# Designing a minibinder against Orf4

The target is Orf4 from Caudoviricetes.

Target sequence: MSPLKFKAMGKRGDAYEVRRDGVLLGQVLRVEMTKSVIGTNRARLSLVVRWNYRVEGIRITRGPYLTRQKAAEVLASQYDAHQRAKAVAP

Starting binder: SNYSDEEIVRRSVRSVEKALKSFSLDQVVDDAIDIMGEMPDEDVMVEFAVALYKKSSLRRVALLLVEKIERENLATDSFINRMKRRIAEQ

Every structure and outcome here is a computational prediction, assessed at the binding interface, and none is measured.

## E to N at position 38, E to K at position 42

Binder E38 rests against target V49, while E42 grazes target T67 and Q69. Do these replacements make a better binder than the starting design?

No, a far poorer one is predicted, and the start remains the incumbent. No reliable bound arrangement emerges, so neither the shorter side chain nor the reversed charge can be singled out.

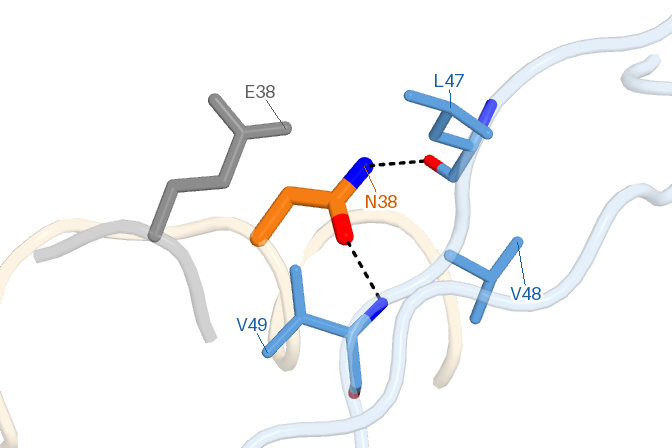
E to N at position 38, with the old side chain gray, the new one orange, and target L47, V48 and V49 blue. These views use one predicted model apiece and draw its polar contacts as dashes; a bond that most other predictions lack is treated as absent in the text.

## D to N at position 30, I to V at 33, E to L at 42

Binder D30 brushes target K35, I33 skims target R50 and L66, and E42 grazes target T67 and Q69. Is it true that replacing them impairs recognition?

True, predicted recognition is severely impaired, and the incumbent stays. The design cannot be placed with confidence, and such faint original contacts do not explain why.

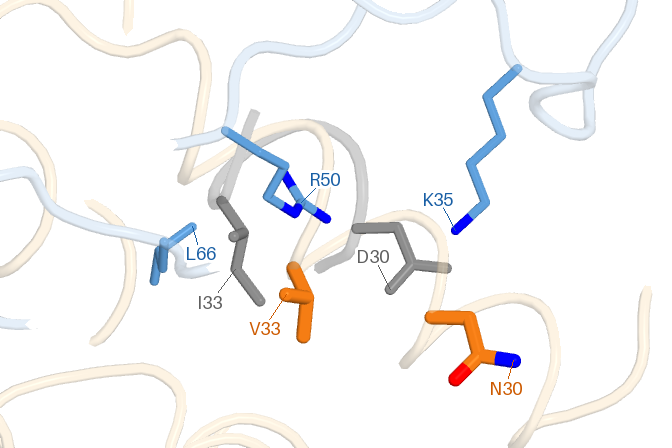
I to V at position 33 and D to N at 30, with target K35, R50 and L66.

## D to A at position 30, L to F at position 74

Binder D30 lightly touches target K35, and loop residue L74 shares a backbone hydrogen bond with target L66. Does this pair affect binding at all?

Yes, it greatly weakens predicted binding and is dropped. F74 keeps the backbone bond, while A30 has no lasting contact. The bulkier ring or the lost negative charge may be responsible.

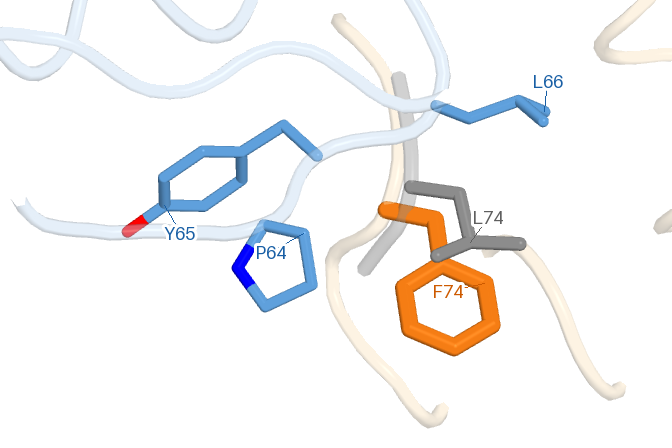
L to F at position 74, with target P64, Y65 and L66.

## Q to K at position 27, A to Q at position 75

Binder Q27 just reaches target I38, and A75 skims target T67 and K70. Are these replacements bad news for binding?

Yes, predicted binding suffers badly, and neither is kept. The model finds no dependable complex. Added positive charge may suit this basic surface poorly, or glutamine may crowd the binder's loop.

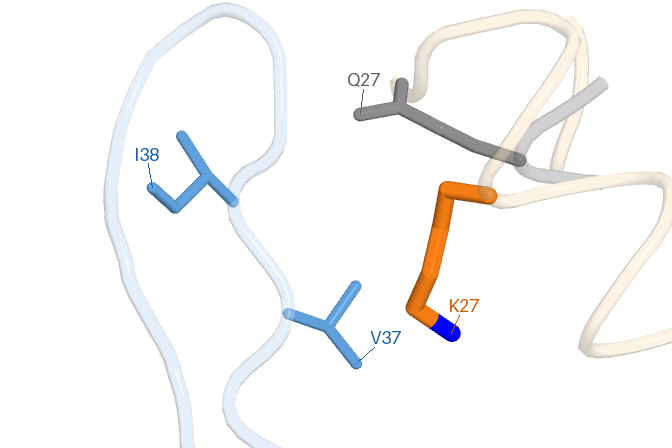
Q to K at position 27, with target V37 and I38.

## S to E at position 22, N to G at position 73

Binder S22, in the first helix, has no stable target contact, and loop residue N73 hydrogen-bonds to target K70. Is binding impaired by replacing them?

Not at all; predicted binding is enhanced, and this design becomes the incumbent. E22 finds no steady partner, and G73 only brushes target Y65 and K70. Elsewhere, binder F23 gains packing against target G39, and binder M36 against target L66. A more flexible loop may let the binder settle differently.

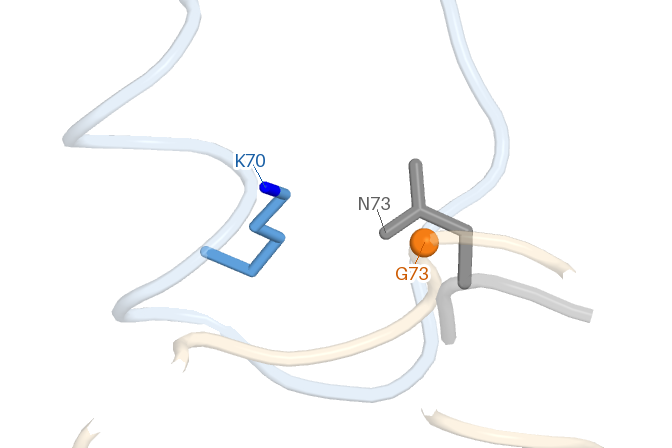
N to G at position 73, with target K70.

## E to M at position 38, A to F at position 75

Binder E38, in the second helix, leans on target V49, while A75 grazes target T67 and K70. Is binding enhanced by these hydrophobic replacements?

No, predicted binding is sharply diminished, and the incumbent stands. There is no trustworthy placement to inspect. Methionine seems compatible with a neighboring valine, so the large ring in the loop may be the likelier cause.

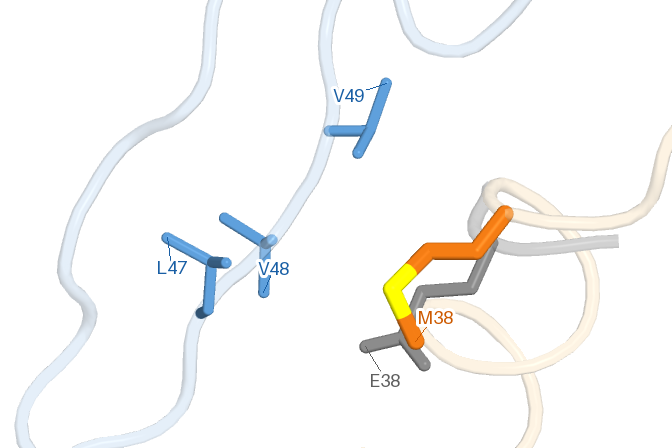
E to M at position 38, with target L47, V48 and V49.

## L to F at position 74, A to Y at position 75

Binder L74 pairs its backbone with that of target L66, and A75 lightly touches target T67 and K70. Do two aromatic residues make a better binder?

No, the design is predicted to be far poorer and is set aside. Its position on the target is uncertain, but adjacent rings could crowd a loop that must approach closely to bond.

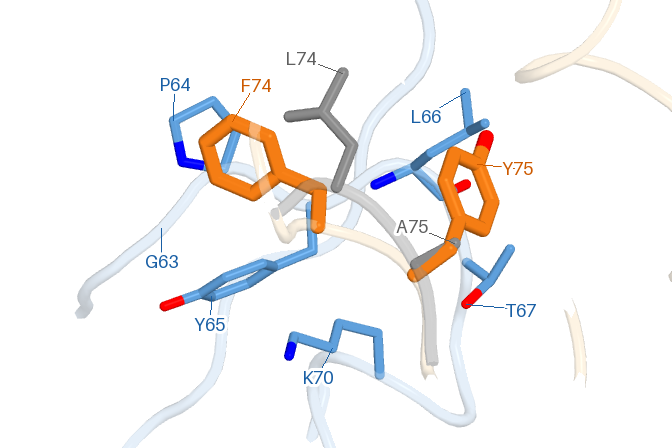
L to F at position 74 and A to Y at 75, overlaid on the earlier design's pose, with target L66, T67 and K70.

## F to Y at position 23, D to P at position 31

Binder F23 lies against target I38 and G39, and D31 forms a salt bridge with target K35. Is it true that these replacements harm recognition?

True, modelled recognition falls steeply, so the incumbent remains. Y23 retains packing only with target G39, and P31 has no steady contact. Proline removes the salt bridge and, lacking a backbone amide hydrogen, probably disturbs the second helix.

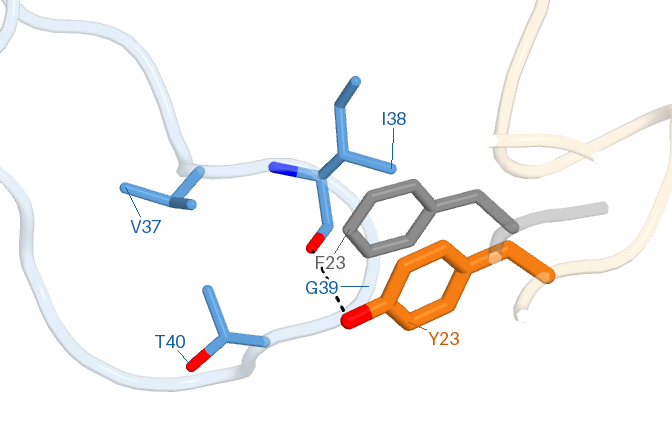
F to Y at position 23, with target V37, I38, G39 and T40.

## F to L at position 23, E to I at 42, I to V at 69

In the incumbent, F23 meets target I38 and G39, E42 rests on target T67, and I69 sits against target L66. Does this trio do anything to binding?

Yes, it weakens predicted binding drastically and is discarded. No convincing complex forms. Removing the acid at 42 or trimming the packing against target L66 could contribute, but the effects cannot be separated.

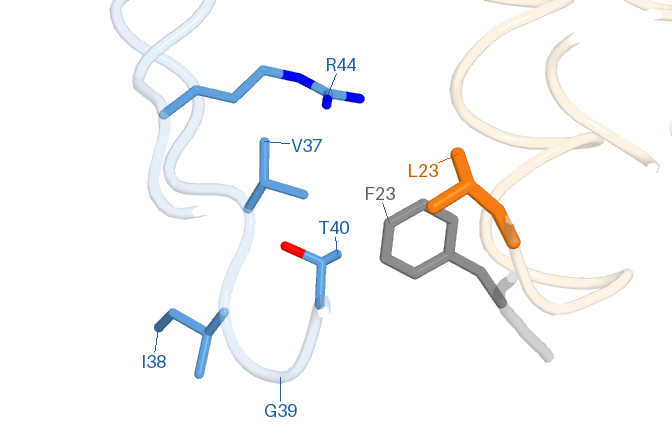
F to L at position 23, with target V37, I38 and G39.

## F to Y at position 23, E to S at 42, M to Y at 45

Binder F23 contacts target I38 and G39. In the binder's third helix, E42 meets target T67, and M45 brushes target L66 and T67. Is this combination bad news?

Yes, expected binding suffers heavily, and the incumbent holds. No reliable contacts can be read. Every design replacing E42 has fared badly, hinting that it matters, although it never changes alone.

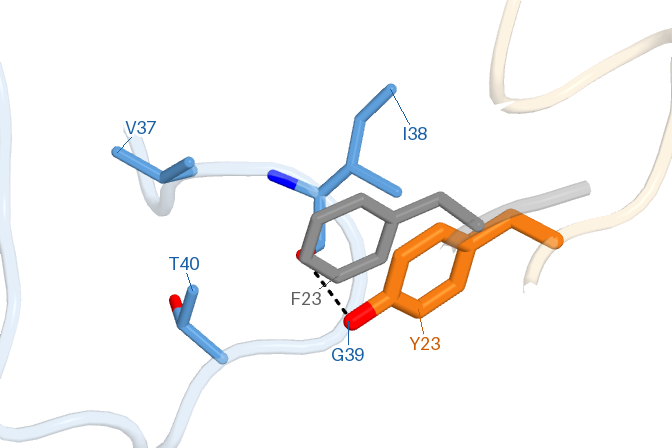
F to Y at position 23, with target I38, G39 and T40.

## F to L at position 23, E to L at position 38

Binder F23 sits against target I38 and G39, and E38 against target V49. Is binding impaired by two leucines?

No, predicted binding improves, and both carry forward in the new incumbent. L23 nestles against target V37, while L38 covers target L47 as well as V49. Leucine plausibly matches these nonpolar strand residues better than a charged glutamate does. The earlier setback involving L23 may therefore reflect its companion replacements.

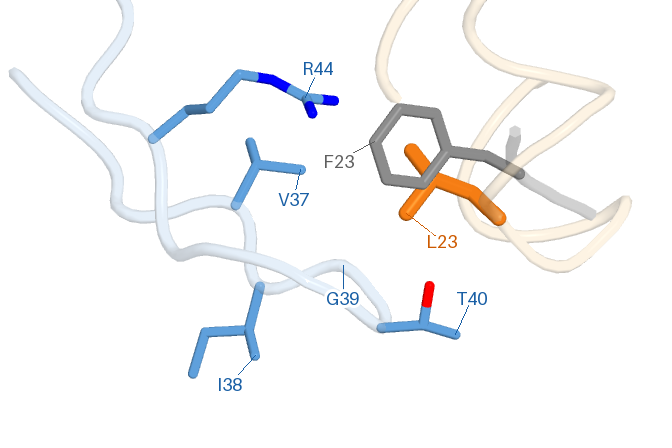
F to L at position 23, with target V37, I38, G39 and R44.

## K to R at position 18, E to D at 22, D to E at 31

Binder K18 has no steady contact, E22 now forms a salt bridge with target R44, and D31 forms one with target K35. Is binding enhanced by these charge-preserving replacements?

Yes, predicted binding is enhanced, making this the incumbent. R18 remains unengaged. D22 lies against target G39 and hydrogen-bonds with target T40 and N41, including a backbone pairing with T40. Binder E31 bridges to target R44 and hydrogen-bonds to target S46, while binder Q27 gains a bond to the backbone of target I38. Changing the acids' reach seems to improve the fit around this target loop.

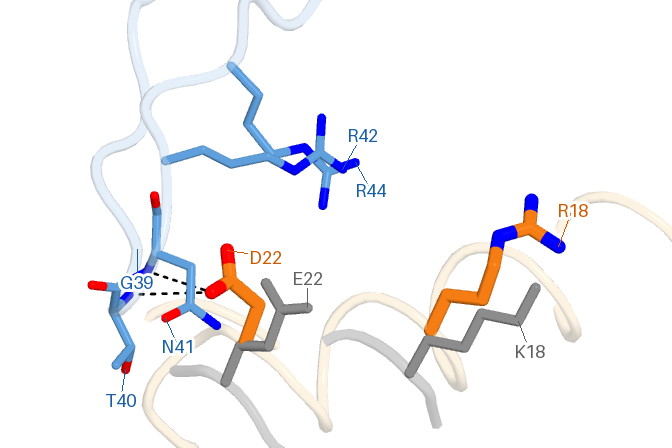
E to D at position 22 and K to R at 18, with target G39, T40, N41 and R44.

## D to S at position 22, D to L at 34, T to K at 76

Binder D22 holds target G39 through N41. Binder D34 forms salt bridges with target K35 and R50 and touches V48, while binder T76 rests on target Q69, K70 and E73. Does replacing all three give a better binder?

No, a much poorer one is predicted, and the incumbent stays. The model cannot settle on a placement. Losing two acids and adding a lysine probably works against the target's positive charges.

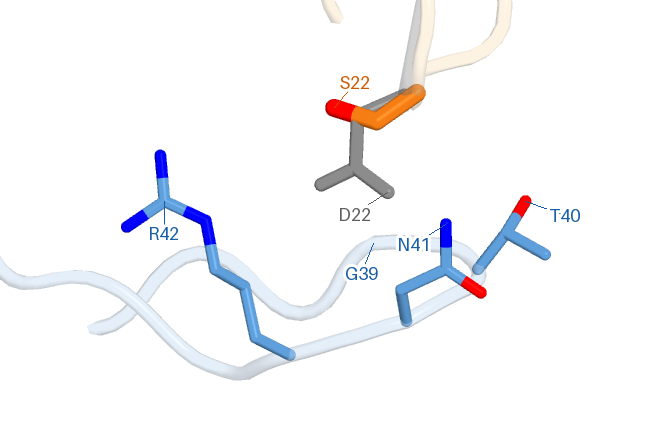
D to S at position 22, overlaid on the earlier design's pose, with target G39, T40, N41 and R42.

## Q to F at position 27, E to I at 31, L to M at 74

Binder Q27 bonds to the backbone of target I38, E31 engages target R44 and S46, and L74 pairs with the backbone of target L66. Is it true that these replacements impair recognition?

True, computed recognition is far worse, and none is kept. M74 preserves the backbone bond and adds packing with target L66, but F27 merely grazes target I38, and I31 target V37. Binder D22 also loses much of its hold. The missing polar contacts likely outweigh the added packing.

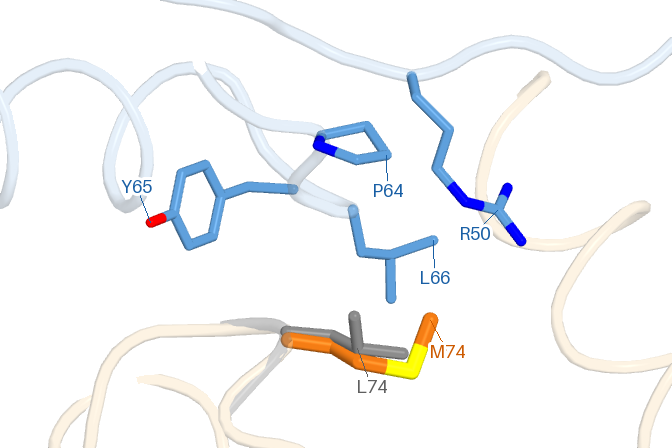
L to M at position 74, with target R50, P64, Y65 and L66.

## Q to E at position 27, L to Y at position 38

Binder Q27 hydrogen-bonds to the backbone of target I38, and L38 covers target L47 and V49. Does this pair make any difference?

Yes, it weakens predicted binding, so the incumbent remains. Y38 keeps the packing and bonds to the backbone of target L47, but E27 only brushes target I38, and binder D22 and E31 lose hydrogen bonds. Glutamate cannot donate a hydrogen bond as glutamine does, which may explain part of the decline.

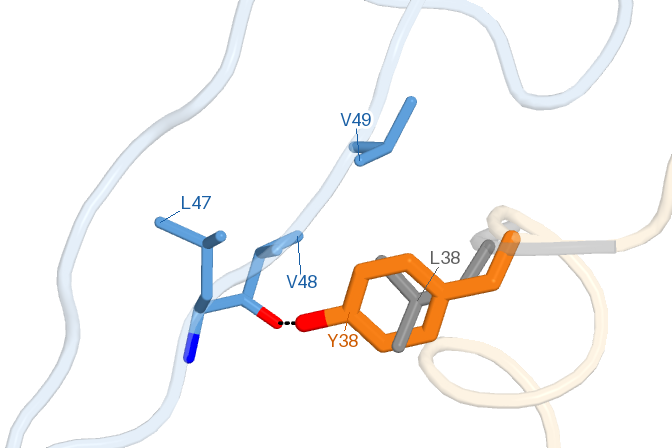
L to Y at position 38, with target L47, V48 and V49.

## D to R at position 34, T to L at position 76

Binder D34 bridges to target K35 and R50 and touches V48, while binder T76 meets target Q69, K70 and E73. Are these replacements bad news for binding?

Yes, predicted binding suffers, and both are dropped. L76 keeps the same neighbors. R34 lies along target S46, L47 and V48, bonding to the L47 backbone, but the salt bridges vanish, and binder E31, I33 and L38 lose contacts. Charge reversal is the likelier cause.

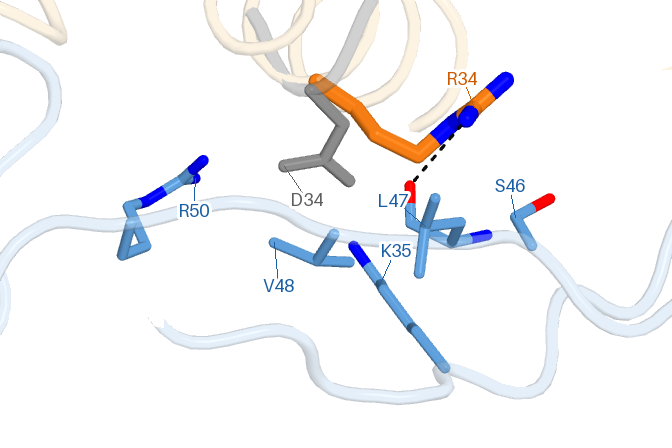
D to R at position 34, with target K35, S46, L47, V48 and R50.

## What does this target want from a binder?

The best design overall is: SNYSDEEIVRRSVRSVERALKDLSLDQVVDEAIDIMGLMPDEDVMVEFAVALYKKSSLRRVALLLVEKIEREGLATDSFINRMKRRIAEQ

It carries R18, D22, L23, E31, L38 and G73, and is predicted to bind far better than the start, with a confidently modelled interface.

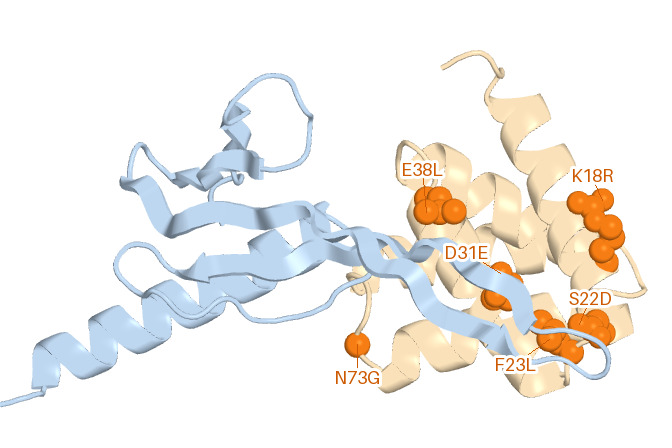
The whole final complex, with the target pale blue, the binder pale orange, and side chains that differ from the start as orange spheres.

The predictions favor acids of suitable length: binder D22 at the target's G39 to N41 loop, E31 at target R44 and S46, and D34 at target K35 and R50. They also favor a hydrogen-bond donor at binder position 27, facing the backbone of target I38.

Nonpolar packing comes from leucine at 23 against target V37 and at 38 against target L47 and V49. Binder I33, M36 and I69 gather around target L66, whose backbone pairs with binder L74. Binder M45 rests on target T67, and binder T76 on the adjoining target helix.

Because the replacements always come in groups, individual preferences remain inferences. On balance, the predictions favor keeping binder E42 and avoiding proline in the second helix, bulkier residues at 74 and 75, and nonpolar or positive replacements for the interface acids.